Target: co-chaperone YbbN from Micrococcaceae.

Target sequence: MSNTEPAAASSRGAVDLSGLGAQNPQDAQVPGAEHAPAAPGGPPPPAAEGATWAASVNQQEFTQLVQVSNTAPVVVSLGTGASPASAKLDATLRELIDGYAGRLVLALVDTDREPAIAQAFRVQQVPAVVALLNGQPVPLFQGDAAPEQIASLLQELLQLGVQHGVTGTVPPFGAPQAEQPVPPLHQEAMDAIDAGDYAGAIAAYRKALAEKPNDDDAQTGLQHVELLQRTAFSDLDSARKAAADNPEGIDEQLAVADLDVLGGHVEDAFARLVSLVGRTAGEDRERVRARLVSLYAVVGAQDERVVKSRQKLARVLF

Starting minibinder, 66 residues: SSPSPYPFQAALKVLEIDARIDSGKPMSEEERERYIRMLEKIREKYKDDPELVEIVDKLLEELRAQ

In silico complex, binder last:
């Protein structure tokens, strides 16, 4: 068993702009602040002439854009080169999306050349247009649409992105970027997750924390992998039925909350567990409170839903 | 128990493995075995989804032939 994993692609979406941190000296002490959301402000910098946020993609490029959909919505146009309708649609989409200067990204997928991508979306007819938000599909339309209808749908998509925290901008295709290497133990954990070896991923993150106790990325990664481990092979419908059949069952309620966080139903998960804390005492209350706090770490301490839920939690503890 | 909903996230993971294979980059035996285990788990979890199973079986055949 003589395996050495080569370094896979080190990028997880747009790798940013460390130079922008120098424009705010207080932020020089806060890693990852390069695209921190500011208050609504002036327009983004002008893009370079000829810049585009649209590209034809193969499977490798597409899987990278799934990560980009955590920053800006990714519009996926599924079509064929044999279809004049696809060509017209793609031209309209490119023109509109480039006008948003990185607030939207367009992936042009030829389903004849990339059948695996088409299969992942389960599209039965082309042309079809589907967006990605946080890696989750949002169907937009099938067939032809007038440019005014497409523009309206893109505005609605941007507003849906605001609701899901997808409000960034990304550089155009072909822009130069500095890549940052992933630390070896973090890469080991990520590879273990990909293999379904959650115990190995946990061990790698714990070793990273032993070496650097203030490694916030490793701490967040550990909480996330522990969530994945306890929800492995779980089904949300079955978990919801079990919780409904046993409304005072701690394990059943915790399982639904875990799955709701993974599915993006964060407020529902928090409300469920805050209520359960209020209805429990002793060791049961401490179990529920500890799980709720771990889910706050997975969602992020700065998330307004976490902030609101911490206030509600404090009220039920007293 | 009711059938599972469509496993888009599993399909994305399978697509990532397919893209890694198609990259042509050398793959260590440990990395290859890791992908095989992951695909076998996905196959078992979603065995009632024939479109996903078909893709997984093609990738497993390709990985095991190396």
């Amino acid at each position: 068993m003589s395996n050495t994993e080569p370094a896979a692609a080190s990028s997880r979406g747009a790798v940013d702009l460390s130079g922008l941190g120098a424009q705010n000296p207080q932020d020089a002490q806060v890693p990852g602040a390069e695209h921190a959301p500011a208050a609504p402000g002036g327009p983004p910098p002008p893009a370079a002439e000829g810049a585009t946020w649209a590209a034809s993609v193969n499977q490798q490029e597409f899987t990278q854009l799934v990560q980009v959909s955590n920053t800006a919505p990714v519009v996926v146009s599924l079509g064929t080169g044999a279809s004049p309708a696809s060509a017209k649609l793609d031209a309209t989409l490119r023109e509109l999306i480039d006008g948003y200067a990185g607030r939207l990204v367009l992936a042009l997928v030829d389903t004849d050349r990339e059948p695996a991508i088409a299969q992942a979306f389960r599209v039965q007819q082309v042309p079809a247009v589907v967006a990605l938000l946080n890696g989750q599909p949002v169907p937009l339309f099938q067939g032809d649409a007038a440019p005014e209808q497409i523009a309206s749908l893109l505005q609605e998509l941007l507003q849906l992105g605001v609701q899901h925290g997808v409000t960034g901008t990304v550089p155009p295709f072909g822009a130069p970027q500095a890549e940052q290497p992933v630390p070896p133990l973090h890469q080991e954990a990520m590879d273990a997750i990909d293999a379904g070896d959650y115990a190995g991923a946990i061990a790698a993150y714990r070793k990273a924390l032993a070496e650097k106790p203030n490694d916030d990325d490793a701490q967040t990664g550990l909480q996330h992998v522990e969530l994945l481990q306890r929800t492995a092979f779980s089904d949300l419908d079955s978990a919801r039925k079990a919780a409904a059949d046993n409304p005072e069952g701690i394990d059943e309620q915790l399982a639904v909350a875990d799955l709701d966080v993974l599915g993006g139903h964060v407020e529902d998960a928090f409300a469920r567990l805050v209520s359960l804390v209020g209805r429990t005492a002793g060791e049961d209350r401490e179990r529920v409170r500890a799980r709720l706090v771990s889910l706050y770490a997975v969602v992020g301490a700065q998330d307004e839903r976490v902030v609101k839920s911490r206030q509600k939690l404090a009220r039920v503890l007293f | 128990s009711s059938p599972s909903p469509y496993p888009f996230q599993a399909a994305l993971k399978v697509l990532e493995i397919d893209a890694r294979i198609d990259s042509g980059k050398p793959m260590s035996e440990e990395e290859r075995e890791r992908y095989i285990r992951m695909l076998e788990k996905i196959r078992e979890k979603y065995k009632d989804d024939p479109e996903l199973v078909e893709i997984v079986d093609k990738l497993l055949e390709e990985l095991r032939a190396q």

All structures and binding effects described here were predicted by computation, and none was measured in an experiment.

Variant 1 made the change D22E in the binder's first helix. The starting design had no reliable placement on the target, so no contacts could be assigned to D22. Predicted binding was essentially unchanged, and the starting design remained the baseline. The E22 version could not be placed reliably either. Glutamate adds a methylene group but keeps the negative charge, so extra reach alone appeared to offer nothing.

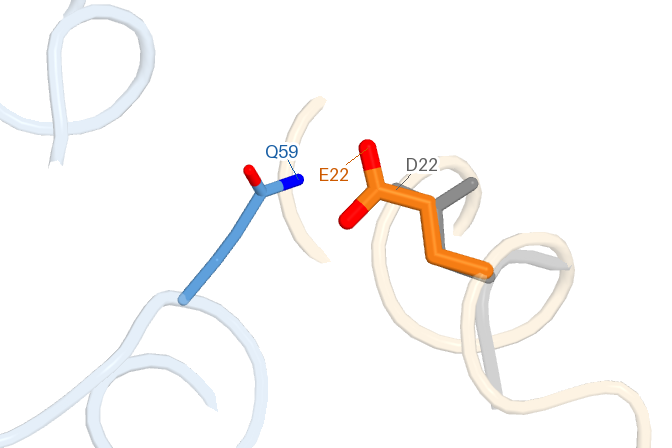
The D22E change near target Q59, with the old binder laid onto the new pose; the old side chain is gray, the new one orange and the target blue. Only one of the repeated predictions is pictured each time, with dashes for its possible hydrogen bonds; the text counts only contacts that most of the models share.

Variant 2 tried D22N at the same aspartate, whose contacts were still undefined. It outperformed the starting design in silico and became the baseline. The binder now took up a defined pose, although N22 made no lasting contact with the target. Asparagine is about the size of aspartate but neutral, so removing the charge may have been what helped. No direct interaction explained the gain.

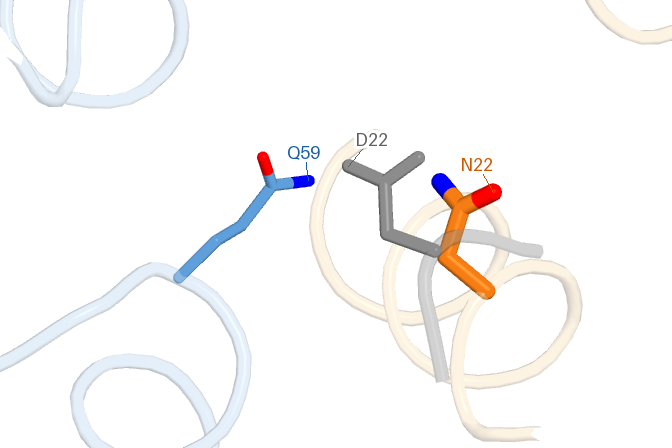
The D22N change, shown with target Q59.

Variant 3 combined L12V and A19N in the first helix. Binder L12 had rested against target V66, and A19 against target Q60. Predicted binding was much stronger, and both changes were carried forward. In a shifted pose, V12 still met V66, while N19 hydrogen-bonded to target Q59 and T63 and lay against Q59 and Q60. Binder E16 also came into contact with target T63. An amide can donate and accept hydrogen bonds, which alanine's methyl group cannot, so N19 plausibly suited this polar stretch of target helix. Its share of the gain could not be separated from that of V12.

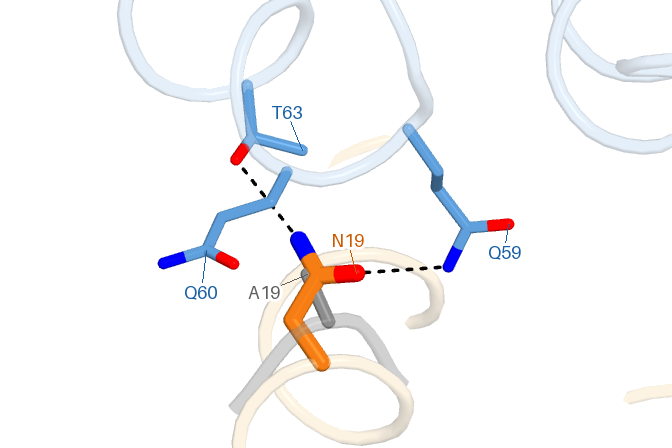
The A19N change beside target Q59, Q60 and T63.

Variant 4 paired P5N, in the binder's N-terminal loop, with I55T, in its third helix. P5 had grazed target Q136, and I55 had leaned on target Q119. The pair outperformed the baseline in silico and was kept. The pose moved, leaving N5 without a persistent partner and T55 only brushing Q119. Because direct contact decreased at both sites, the contacts did not account for the improvement, and neither change could be credited alone.

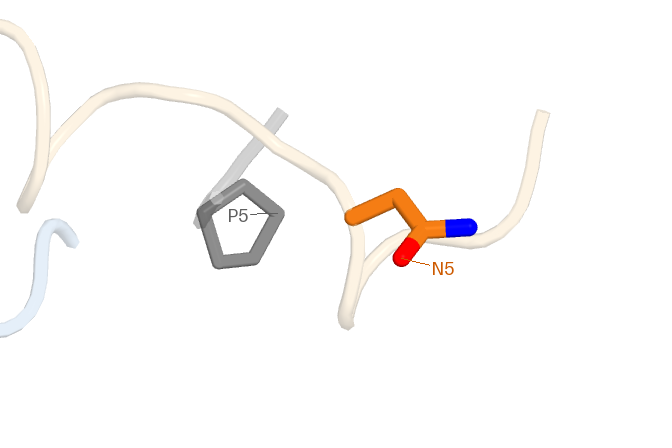
The P5N change, with the old binder superimposed on the new pose.

Variant 5 introduced Y6W and Q9Y near the start of the first helix. Y6 had no regular contact with the target, and Q9 had lightly touched target G135 and Q136. Predicted binding was much weaker, so the baseline stayed. W6 found no partner, whereas Y9 hydrogen-bonded to the backbone of target N134 and to Q136, against which it also packed. The pose shifted too. Accommodating the larger rings may have disturbed the fit, but the new contacts themselves gave no reason for the loss.

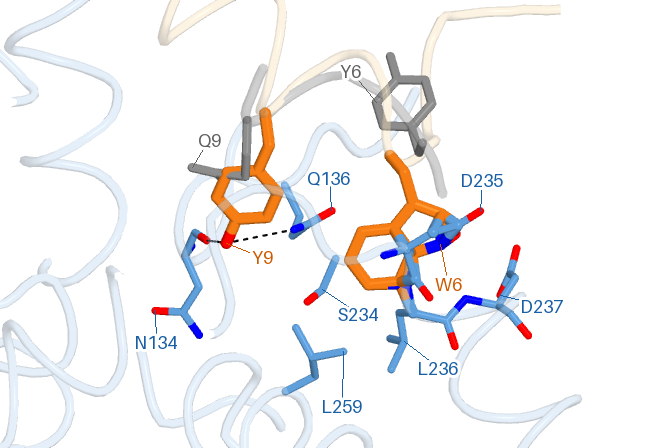
The Y6W and Q9Y changes with target residues including N134 and Q136, the old binder overlaid on the new pose.

Variant 6 carried P7S and N19F, both in the first helix. P7 had sat against target R122, while N19 had hydrogen-bonded to target Q59 and T63 and contacted Q60. It underperformed in silico by a wide margin and was dropped. No dependable bound arrangement emerged. A phenyl ring cannot replace the amide's hydrogen bonds, which was a likely cause, though losing the proline could also have contributed.

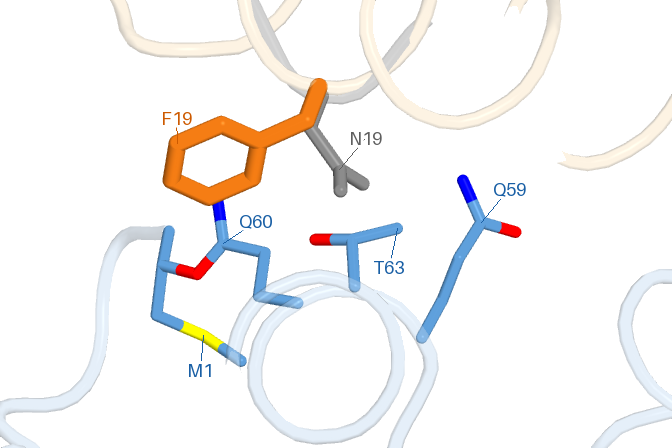
The N19F change with target Q59, Q60 and T63, the variant laid onto the earlier design's pose.

Variant 7 made K13E and L15F in the first helix, along with E30I and R34E in the second. Of the old residues, only L15 had engaged the target, nestling against its Q59, F62 and A116. Binding was predicted to be far weaker, and none of the changes was retained. F15 kept those neighbours and also reached target T63, I117 and A120. As the pose adjusted, binder F8 met target F62 and binder E51 hydrogen-bonded to target Q119. More contact therefore did not mean a better design. The ring may have been too bulky for the site, or the altered charges may have been costly.

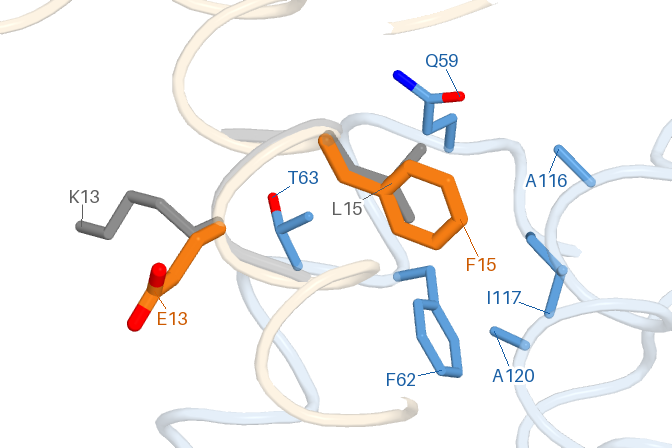
The L15F and K13E changes with target Q59, F62, T63, A116, I117 and A120, the old binder superimposed on the new pose.

Variant 8 tested S28V, in the loop after the first helix, and R34H, in the second helix. Neither old residue had consistently touched the target. The result in silico was about level with the baseline, which was retained. V28 and H34 also stayed out of the interface despite some movement of the pose, which probably explained why they were tolerated.

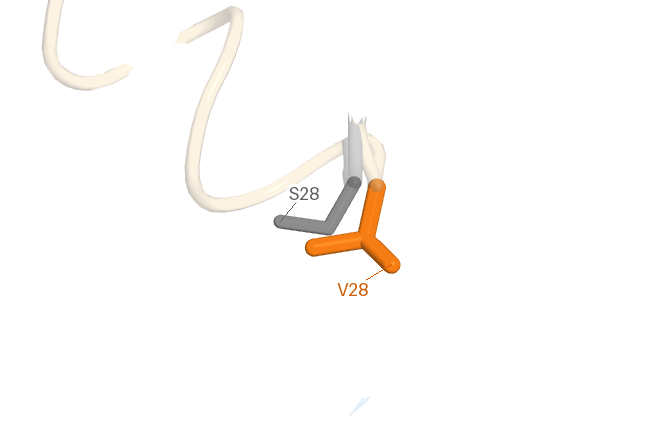
The S28V change, with the old binder overlaid on the new pose.

Variant 9 made the single change N19T. The asparagine had formed hydrogen bonds with target Q59 and T63 and packed against Q59 and Q60. Predicted binding was weaker, and N19 stayed in the baseline. The binder adopted a different pose, in which T19 bonded to Q59 and touched Q60 but had no bond to T63. Threonine's hydroxyl lies closer to the backbone than asparagine's amide and probably could not bridge Q59 and T63. Polarity alone seemed insufficient here.

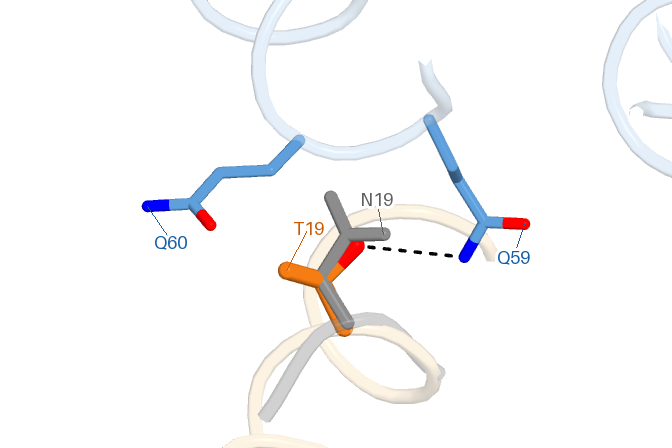
The N19T change beside target Q59 and Q60, with the old binder laid onto the new pose.

Variant 10 combined S2N in the N-terminal loop, Y6E in the first helix, and Y35N and Y46F in the second. None of the replaced residues had held a stable contact with the target. This variant outperformed the baseline in silico and replaced it. The new side chains had no regular target partners either, but the pose shifted so that binder N5 lay against target Q136 and binder N19 added a hydrogen bond to the backbone of target Q59. The benefit may thus have come indirectly, through how the binder was seated, and could not be traced to any one change.

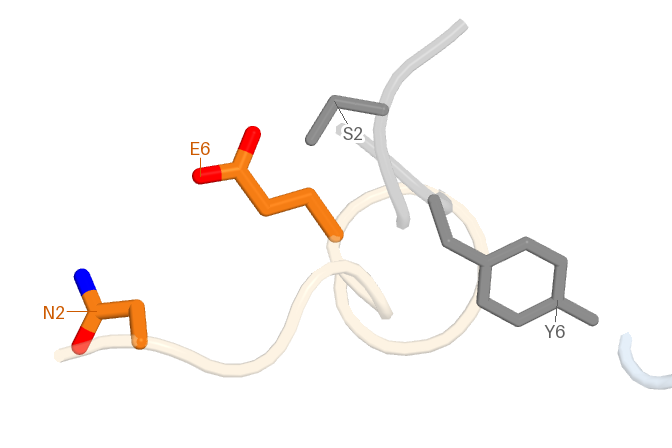
The Y6E and S2N changes, with the old binder superimposed on the new pose.

Variant 11 introduced L15M and N19D in the first helix, with L39A and E44R in the second. L15 had contacted target Q59, F62 and A116. N19 had bonded to target T63 and to both the side chain and backbone of Q59, while L39 and E44 had no lasting target contacts. The variant underperformed in silico and was set aside. In the shifted pose, M15 additionally touched target T63 and I117, and its backbone bonded to Q59. D19 kept the bonds to the Q59 and T63 side chains but lost the one to the backbone, and A39 and R44 remained unengaged. Charged aspartate cannot donate a hydrogen bond from its side chain, which may have mattered, although the other changes could also have been responsible.

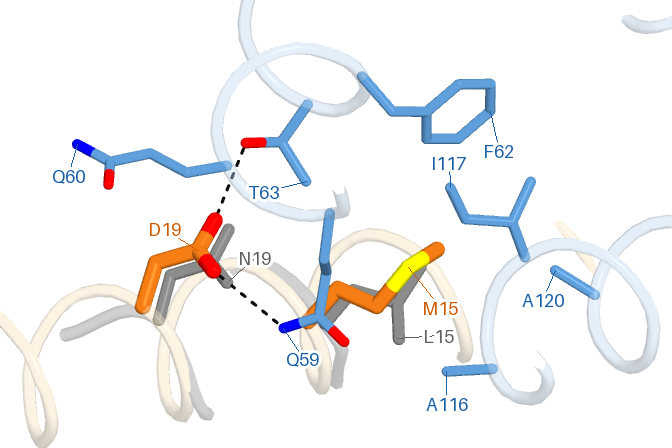
The L15M and N19D changes among target Q59, Q60, F62, T63, A116, I117 and A120.

Variant 12 made F8L alone, in the first helix. F8 had packed into a hydrophobic patch formed by target A120, F121, L132 and P137. Predicted binding became much weaker, and the baseline was kept. L8 still touched A120 and P137 but no longer reached F121 or L132. Leucine is also hydrophobic, so the loss suggested that the patch needed the size and flat shape of the ring.

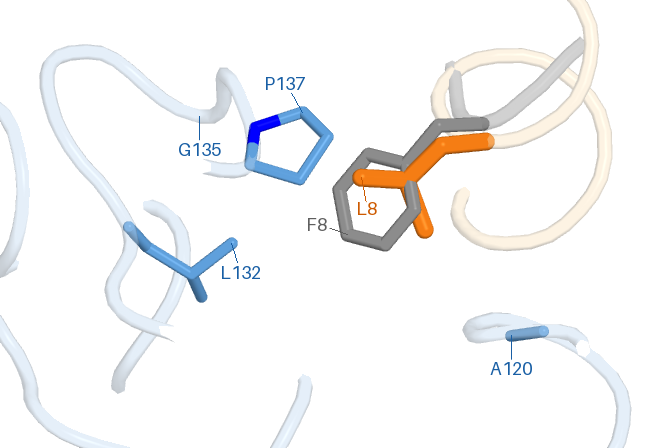
The F8L change with target A120, L132, G135 and P137, the old binder overlaid on the new pose.

Variant 13 tried F8H, replacing the same ring that had lain against target A120, F121, L132 and P137. It underperformed severely in silico, so F8 was retained. The binder could no longer be positioned with confidence. Histidine is flat and aromatic but smaller and more polar than phenylalanine. Together with the leucine result, this implied that the site favored a side chain both large and nonpolar.

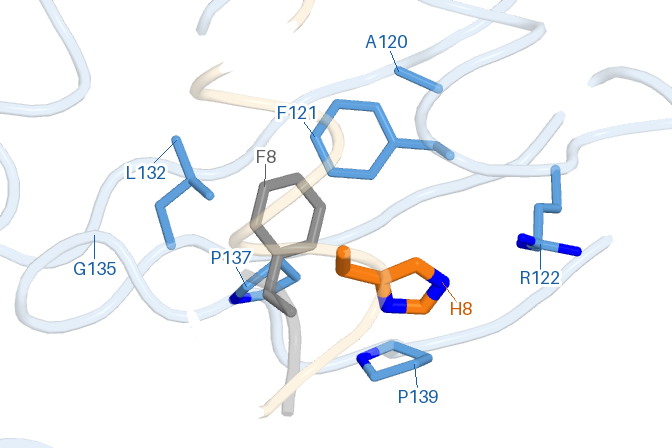
The F8H change with target residues including A120, F121, L132 and P137.

Variant 14 paired S4I in the N-terminal loop with E30A in the second helix. Neither S4 nor E30 had a persistent partner on the target. Predicted binding was about the same, and the baseline stood. I4 and A30 formed no lasting contacts, but the pose moved and binder N5 lost its hydrogen bond and packing with target Q136. That interaction therefore seemed to contribute little.

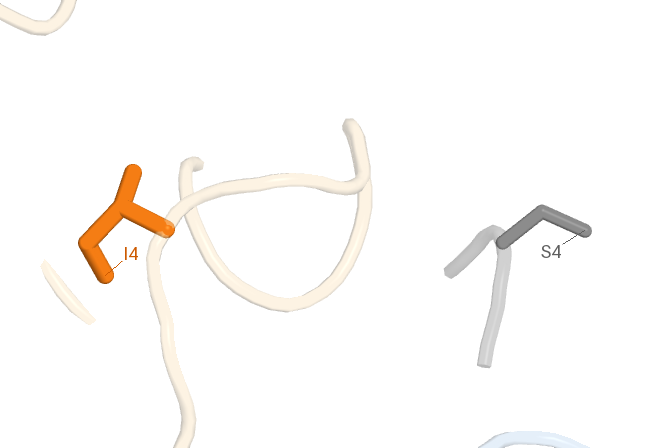
The S4I change, with the old binder laid onto the new pose.

Variant 15 made V14F and N22E in the first helix, where neither old residue had been in regular contact with the target. Predicted binding was far weaker, and both changes were discarded. F14 and E22 did not engage the target either, but the pose shifted and the backbone of binder E51 lost its hydrogen bond to target Q119. A penalty for negative charge at position 22 would fit the earlier results with aspartate and glutamate. The bulky F14 could equally have disturbed packing within the binder, and the two effects were not separated.

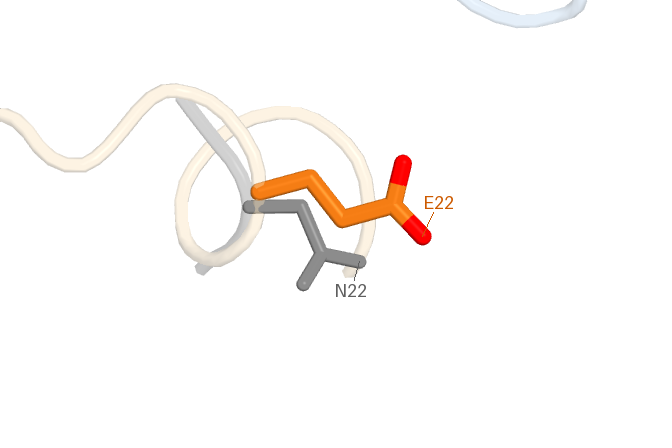
The N22E change, with the old binder superimposed on the new pose.

The best design overall was variant 10, which carried S2N, P5N, Y6E, L12V, A19N, D22N, Y35N, Y46F and I55T. It far outperformed the starting design in silico, and its interface was predicted with confidence.

Final sequence: SNPSNEPFQAAVKVLEIDNRINSGKPMSEEERERNIRMLEKIREKFKDDPELVETVDKLLEELRAQ

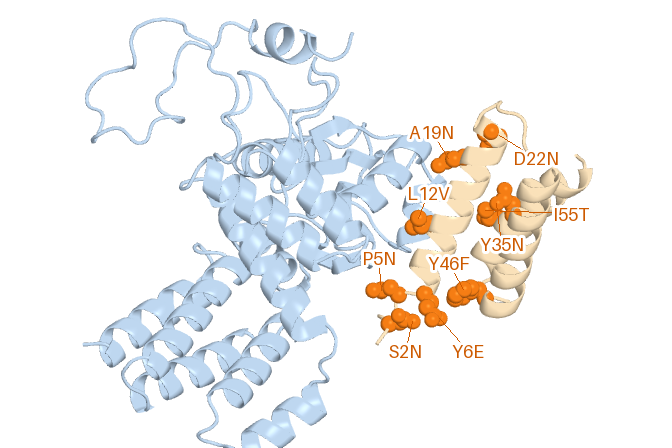
The whole final complex, with the target in pale blue, the binder in pale orange and the side chains that differ from the start as orange spheres.

The predictions favored a binder whose first helix offered a hydrophobic anchor toward one end and hydrogen bonding toward the other. At binder position 8, phenylalanine covered target A120, F121, L132 and P137, and neither leucine nor histidine could stand in for it. At position 19, asparagine's neutral amide bridged target Q59 and T63. Between them, nonpolar A11 met target A120, V12 met target V66, and L15 met target Q59, F62 and A116. Around this core, binder E16 lay against target T63, D18 bonded to target Q59, D49 formed a salt bridge with target R122, and the E51 backbone bonded to target Q119, although these residues were never varied. The contact of binder N5 with target Q136 appeared dispensable.

The predictions also favored a neutral residue over an acidic one at binder position 22, even without direct contact. They argued most clearly against a smaller or more polar residue at position 8 and against threonine at position 19. Larger aromatic residues at positions 6, 9, 14 and 15, methionine at 15, and phenylalanine or aspartate at 19 appeared only in combinations that underperformed in silico, so the case for avoiding each was less certain.